Target, integrin beta-4: GSSGSSGSHDSRLTAGVPDTPTRLVFSALGPTSLRVSWQEPRCERPLQGYSVEYQLLNGGELHRLNIPNPAQTSVVVEDLLPNHSYVFRVRAQSQEGWGREREGVITIESQVSGPSSG

Starting antibody Fv, numbered sequentially along VH and VL: VH: EVQLVESGGGLVQPGGSLRLSCAASGFTFSYFPMHWVRQAPGKGLEWVAEFRPLSGKAYYADSVKGRFTISADTSKNTAYLQMNSLRAEDTAVYYCARILVEGPEYVIEDVFLYWGQGTLVTVSS VL: DIQMTQSPSSLSASVGDRVTITCRASQSIGNDLAWYQQKPGKAPKLLIYSASSLQSGVPSRFSGSRSGTDFTLTISSLQPEDFATYYCQQEYSSPLTFGQGTKVEIK

A model of the two together, with the target as the first chain:
């Protein structure tokens, strides 16, 4: 939506940058493949797109997927290592800049299961 | 089992300081943001702060920004809320809370599944 | 900030009654709303998230629905253990905000 601004962080968050994407969802498509989905965040300005960043939790190459289509709220990520934890960060962009990211940690286990409880 | 245990509350004069602790167990501490939510006596709930252990980033409600600092020691599985320049309106039970991450698709959103028992902070002369 | 307005502020009902609590957002928030139950001296307990998704372990007599910016928590047949205060929370944008609460008292 394009209603009201939120001022929970610094002045950039209230100055037309998008809010944090809501509801980050990970759907395993296979042992090395993941669909990452999110919900369009609130922004006073038209959204221009998203950035999806990910890397191995214990360090490694940072990967960035640029999504210039603001109507696209999911992306398939390939070539992941099974049984390894990755941190993902999704954020939205407007003409005023990048908003605060939504972050999540996921492990794709063999047999496709989620993080253990705890 | 997931457990969150707050401590450090007490009586303090206006302008004083307190540090609250939230000891966490039963989950991988660094994988989850930690939140503080407070409740003034007889009143509703107010979100206060969020800390993300992996990135070290912190976020605050406008009512506490500049006075409160949230942090964590991942080696001790403990989050902290340093409260400075305390005011009467900061009187509340302070809860630490952890977000919901459940379901077949690992949904992550700002909804609090796990809460501690709360610790009371009273700011009065 | 998104204001969440609950009604009523309190109500009295008998065991077995259908109870309805409403929460209105000051702007569109989609389905990004949670409901909590809180008993005296206890931390809140999550009941519903994403407007209508029932949290694991919560009795099926609880349900949530949305019409525009109006959200409803329904208890289909009130039980003695349902005496509590209920809060809504928007999960749409920061800062996260809660309704003022609705106290449900058993007649």
């Amino acid at each position: 939506g394009s209603s009201g601004s939120s001022g929970s962080h610094d002045s950039r968050l209230t100055a037309g940058v998008p809010d944090t994407p809501t509801r980050l969802v990970f759907s395993a498509l296979g042992p090395t493949s993941l669909r990452v989905s999110w919900q369009e965040p609130r922004c006073e300005r038209p959204l221009q797109g998203y950035s999806v960043e990910y890397q191995l939790l214990n360090g490694g190459e940072l990967h960035r997927l640029n999504i210039p289509n603001p109507a696209q709220t999911s992306v398939v990520v390939e070539d992941l290592l099974p049984n390894h934890s990755y941190v993902f960060r999704v954020r939205a962009q407007s003409q005023e800049g990048w908003g605060r990211e939504r972050e999540g940690v996921i492990t794709i286990e063999s047999q496709v299961s989620g993080p253990s409880s705890g | 089992e997931v457990q969150l245990v707050e401590s450090g509350g007490g009586l303090v004069q206006p302008g004083g300081s307190l540090r609250l602790s939230c000891a966490a167990s039963g989950f991988t501490f660094s994988y989850f943001p930690m939140h503080w939510v407070r409740q003034a006596p007889g009143k509703g709930l107010e979100w206060v702060a969020e800390f993300r252990p992996l990135s070290g980033k912190a976020y605050y409600a406008d009512s506490v920004k500049g006075r409160f600092t949230i942090s964590a020691d991942t080696s001790k599985n403990t989050a902290y809320l340093q409260m400075n320049s305390l005011r009467a309106e900061d009187t509340a039970v302070y809860y630490c809370a952890r977000i919901l991450v459940e379901g077949p698709e690992y949904v992550i959103e700002d909804v609090f599944l796990y809460w501690g028992q709360g610790t009371l902070v009273t700011v009065s002369s | 900030d998104i204001q969440m307005t609950q009604s009523p502020s309190s109500l009295s009902a008998s065991v077995g009654d259908r109870v309805t609590i409403t929460c209105r957002a000051s702007q569109s928030i989609g389905n990004d709303l949670a409901w909590y139950q809180q008993k005296p001296g206890k931390a809140p307990k999550l009941l519903i998230y994403s407007a209508s998704s029932l949290q694991s372990g919560v009795p099926s007599r609880f349900s949530g629905s949305r019409s525009g910016t109006d959200f409803t928590l329904t208890i289909s047949s009130l039980q003695p253990e349902d005496f509590a205060t209920y809060y809504c929370q928007q999960e749409y944008s920061s800062p996260l905000t809660f309704g003022q609460g609705t106290k449900v008292e058993i007649k």

All structures and outcomes described here are computed predictions that no experiment has verified.

## Variant 1

Q: Would VH Y106->K with VL S93->F be worth keeping?

A: No, predicted binding declines sharply. In the parent, VH Y106 rests against target F26 and I106, while VL S93 grazes target D19 and R42. The variant cannot be placed reliably, so its contacts are unknown and either replacement could be responsible.

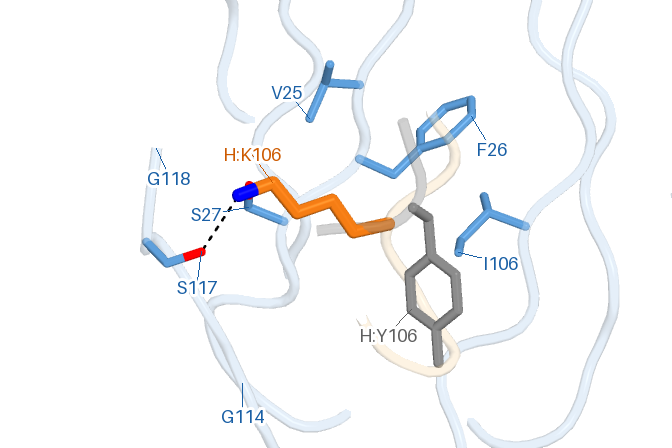
VH Y106->K, with the old side chain gray, the new one orange and target residues, including F26 and I106, blue. These views use one predicted model apiece and draw its polar contacts as dashes; only those that persist from model to model count as bonds in the text.

## Variant 2

Q: How do VH Y31->I, VH Y106->S and VL Y92->E rate together?

A: Neutral, most likely, so the parent stays. The binder shifts, with VH I31 still against target L57 and V105. VH S106 keeps target F26 but loses I106. VL E92 retains a hydrogen bond to target R42's backbone but approaches the like-charged target D19. New packing between VL Q27 and target R42 may compensate.

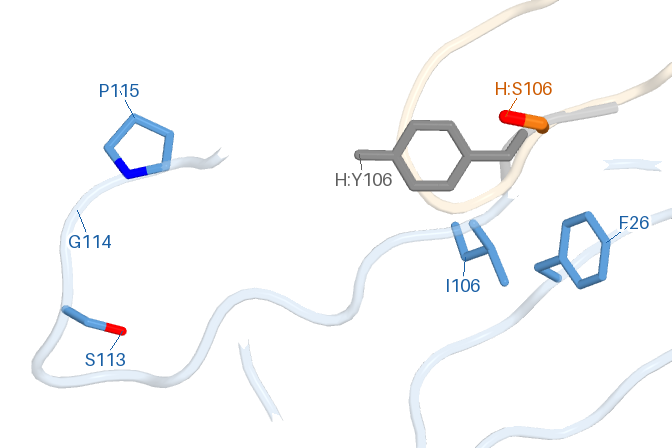
VH Y106->S beside target F26 and I106.

## Variant 3

Q: Do VH G103->P and VL D32->N loosen the binder's hold?

A: No, the predicted hold becomes firmer, and both are carried forward. VL N32 keeps its hydrogen bond to target Q39 and trades target T22 for R23. The binder shifts, separating VH R52 from the similarly positive target R100. VH 103 makes no lasting contact before or after, though proline may stiffen the loop. Neither replacement is tested alone.

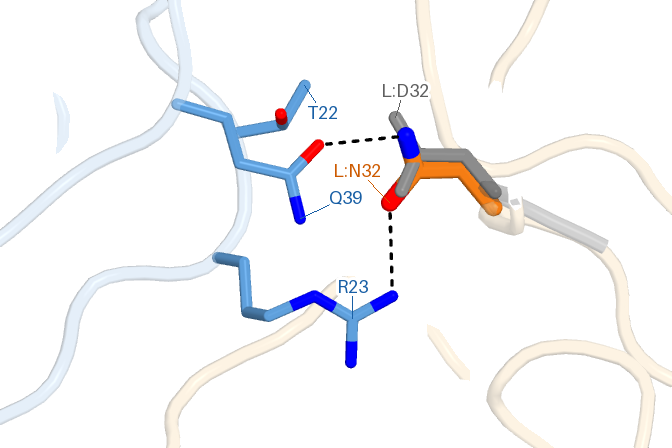
VL D32->N beside target T22, R23 and Q39.

## Variant 4

Q: Would VH Y59->S, VL E91->Q and VL Y92->N be worth adopting?

A: No, modelled binding falls steeply. In the parent, VH Y59 lies against target R100, VL Y92 against target T22 and R42, and VL E91 only brushes the target. Removing both rings may cost important packing, but no dependable pose emerges to confirm this.

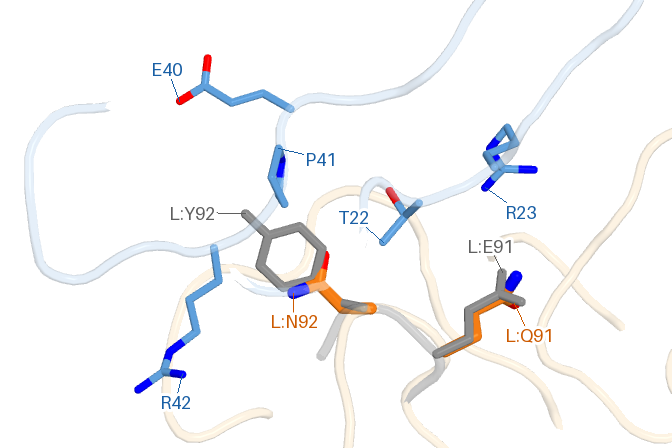
VL Y92->N and E91->Q, overlaid on the parent's pose, near target T22, R23 and R42.

## Variant 5

Q: How does VL E91->D rate as a modification?

A: Neutral, most likely, and it is not kept. Glutamate skims target T22 and R23, while the shorter aspartate skims only T22. The charge is preserved and little contact is at stake.

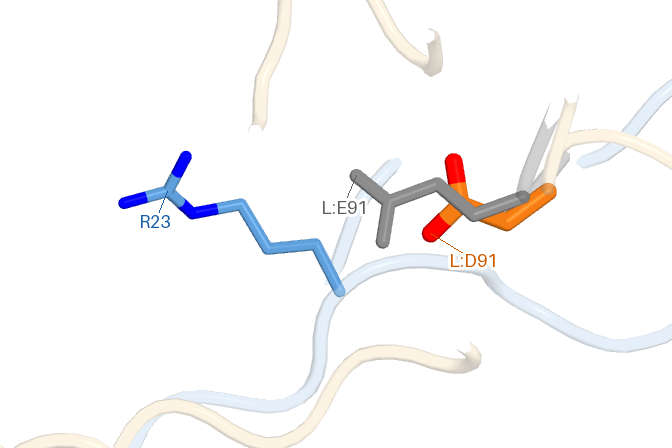
VL E91->D near target R23.

## Variant 6

Q: Do VH E105->D, V107->T and E109->L weaken the hold on the target?

A: No, the computed hold strengthens, making this the parent. VH D105 adds a hydrogen bond to target S27, and VH T107 preserves valine's packing against target R23 and V25. VH L109 gives up the salt bridge to target R23 but still leans on it, suggesting that nonpolar contact suffices there. The gain belongs to the set as a whole.

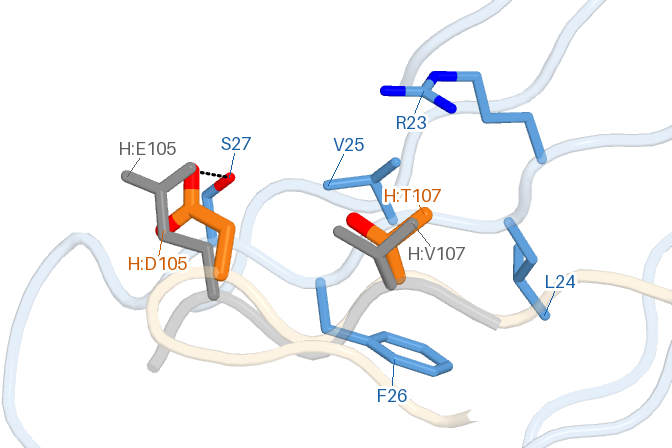
VH E105->D and V107->T along target residues R23 to S27.

## Variant 7

Q: Are VH Y59->E, VH Y106->F and VL S94->T worth keeping?

A: Not especially; predicted binding barely changes. In a shifted pose, VH E59 adds a salt bridge to target R100, while VL T94 loses serine's hydrogen bond to it, perhaps an even trade. VH F106 keeps tyrosine's contacts with target F26 and I106, so the hydroxyl appears dispensable.

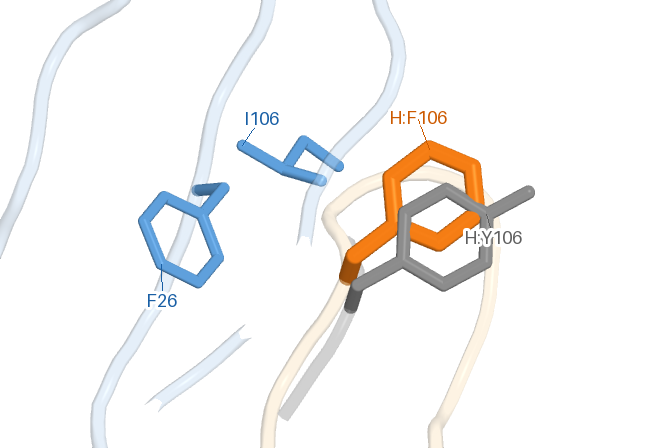
VH Y106->F beside target F26 and I106.

## Variant 8

Q: How does VL G30->Y with VL E91->D rate?

A: Beneficial, most likely, and both join the parent. VL Y30 just reaches target Q39, where glycine had no stable contact. VL 91 goes from brushing target T22 to a backbone-mediated hydrogen bond with it. Since E91->D alone is neutral in variant 5, the gain may depend on the tyrosine or on the newer parent.

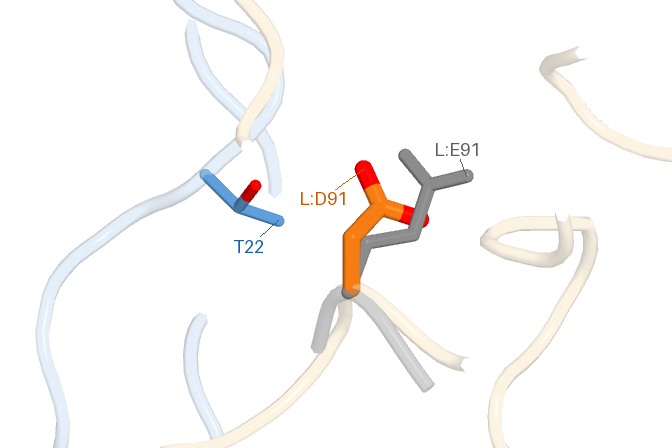
VL E91->D beside target T22.

## Variant 9

Q: Do VH L54->N and VL N32->Y reduce the binder's grip?

A: Yes, the predicted grip is greatly reduced. VH N54 keeps target L57 but exchanges packing against target V87 and E103 for a hydrogen bond to E103. VL Y32 adds packing against target T22, R23 and Q39. Elsewhere, VH I108 loses its packing against target L24, and VH R52 nears the positive target R100. Lost hydrophobic contact and repulsion may outweigh the additions.

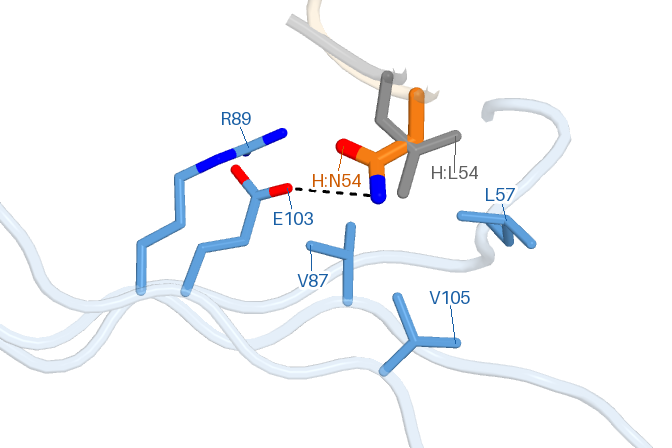
VH L54->N among target L57, V87 and E103.

## Variant 10

Q: Would VL D91->G and S93->G be worth adopting?

A: Not especially; computed binding is about the same. The glycines give up hydrogen bonds to target T22 and D19. New contacts may offset this: VL I2 meets target R42, VL Y30 settles against target Q39, and VL Y92 hydrogen-bonds to target E40's backbone.

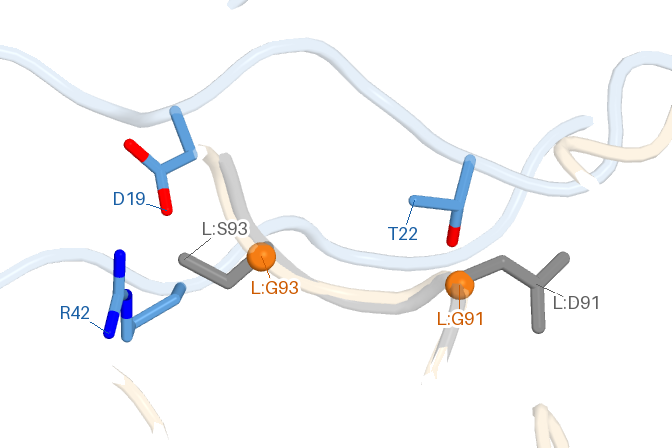
VL D91->G and S93->G near target D19, T22 and R42.

## Variant 11

Q: How does VH E102->A rate?

A: Beneficial, most likely, and it is carried forward. Neither side chain touches the target consistently, although VL Y92 gains packing against target Q39. The contacts do not readily explain the gain, which may come indirectly through loop shape or charge.

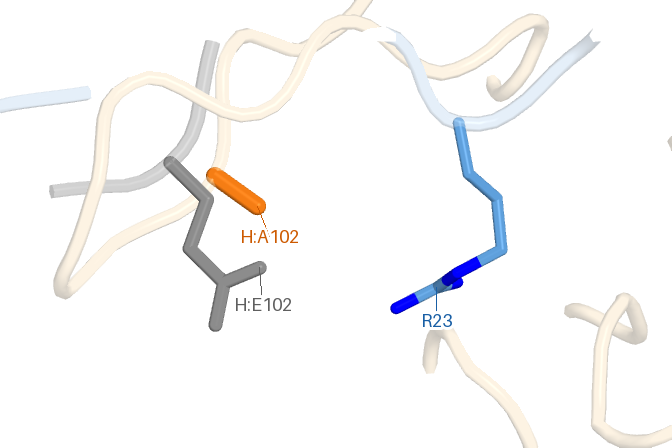
VH E102->A with target R23.

## Variant 12

Q: Does VL Y30->I loosen the hold?

A: No, the modelled hold is essentially unaffected, and tyrosine stays. Isoleucine sits against target Q39, which tyrosine only grazes, and VL N32 gains a hydrogen bond to target T22. These extra contacts bring no evident benefit.

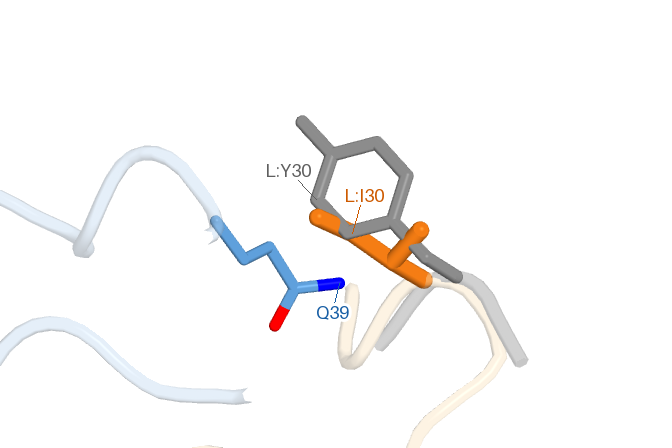
VL Y30->I beside target Q39.

## Variant 13

Q: Would VH I108->T with VL Y92->T be worth keeping?

A: No, predicted binding drops markedly. The binder shifts, and VH T108 keeps the backbone hydrogen bond to target L24 but loses packing against target L24 and G104, bonding to target R102 instead. VL T92 loses target Q39 and R42. New polar contacts, including a salt bridge from VL D91 to target R23, apparently cannot replace the packing lost across both sites.

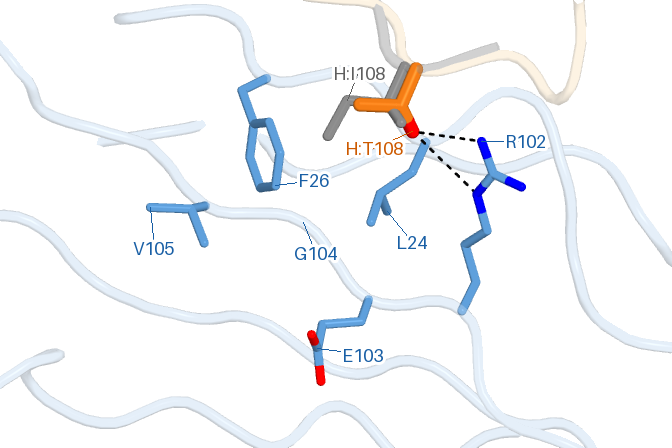
VH I108->T among target L24, R102 and G104.

## Variant 14

Q: How do VH Y59->W, VL S94->G and VL P95->I rate together?

A: Neutral, most likely, so none is kept. VH W59 lies against target R100 as tyrosine does. VL G94 turns glancing contacts with target D19 and R100 into hydrogen bonds through its backbone, while VL I95 loses a faint contact with target R12. This region seems tolerant of change.

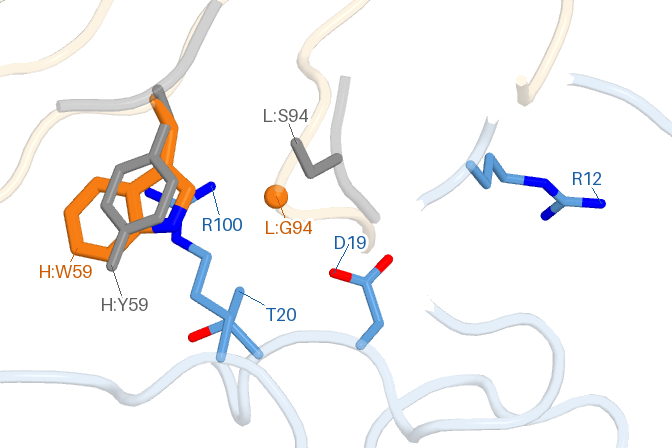
VL S94->G and VH Y59->W near target R12, D19 and R100.

## Variant 15

Q: Do VH L54->R and VL S94->A reduce the hold on the target?

A: Yes, the predicted hold is reduced, and the parent stays. VH R54 hydrogen-bonds to target L57's backbone but loses target V87 and E103, and VH I108 loses its packing against target L24. VL A94 sheds only faint contacts. As in variant 9, a polar replacement for VH L54 may suit this partly hydrophobic patch poorly, though neither variant isolates it.

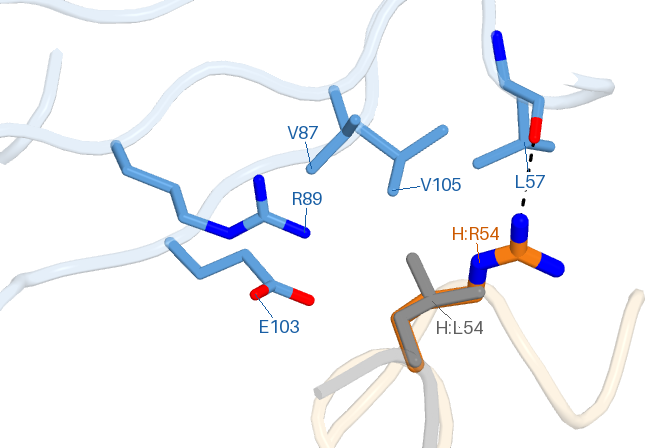
VH L54->R among target L57, V87 and E103.

## What the target wants

The best design is variant 11, predicted to bind far better than the start. It carries VH E102->A, G103->P, E105->D, V107->T and E109->L, with VL G30->Y, D32->N and E91->D.

Final sequence: VH: EVQLVESGGGLVQPGGSLRLSCAASGFTFSYFPMHWVRQAPGKGLEWVAEFRPLSGKAYYADSVKGRFTISADTSKNTAYLQMNSLRAEDTAVYYCARILVAPPDYTILDVFLYWGQGTLVTVSS VL: DIQMTQSPSSLSASVGDRVTITCRASQSIYNNLAWYQQKPGKAPKLLIYSASSLQSGVPSRFSGSRSGTDFTLTISSLQPEDFATYYCQQDYSSPLTFGQGTKVEIK

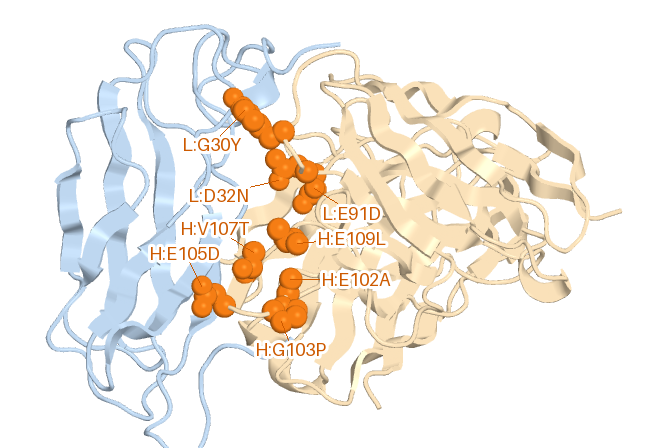
The final complex, with the target pale blue, the binder pale orange and side chains that differ from the start as orange spheres.

The predictions favor a VH loop that pairs backbone to backbone with a target strand, joining VH Y106 to target F26 and VH I108 to target L24. Isoleucine suits VH 108, and either tyrosine or phenylalanine suits VH 106. Alongside, VH D105 hydrogen-bonds to target S27, VH L109 rests on target R23, and alanine is preferred to glutamate at VH 102.

Around that loop, the favored design places hydrophobic VH L54 against target L57 and V87, aromatic VL Y92 against target R42, and small, polar VL N32 at target Q39. VH E50, K57 and D110 supply opposite charges for target R100, E101 and R102, although no variant tests them.

The predictions disfavor combinations that put polar side chains at VH 54 or 108, lysine at VH 106, or bulky rings at VL 32 or 93, as well as those with asparagine or threonine at VL 92. Each warning comes from grouped replacements, but together they suggest preserving packing before adding hydrogen bonds.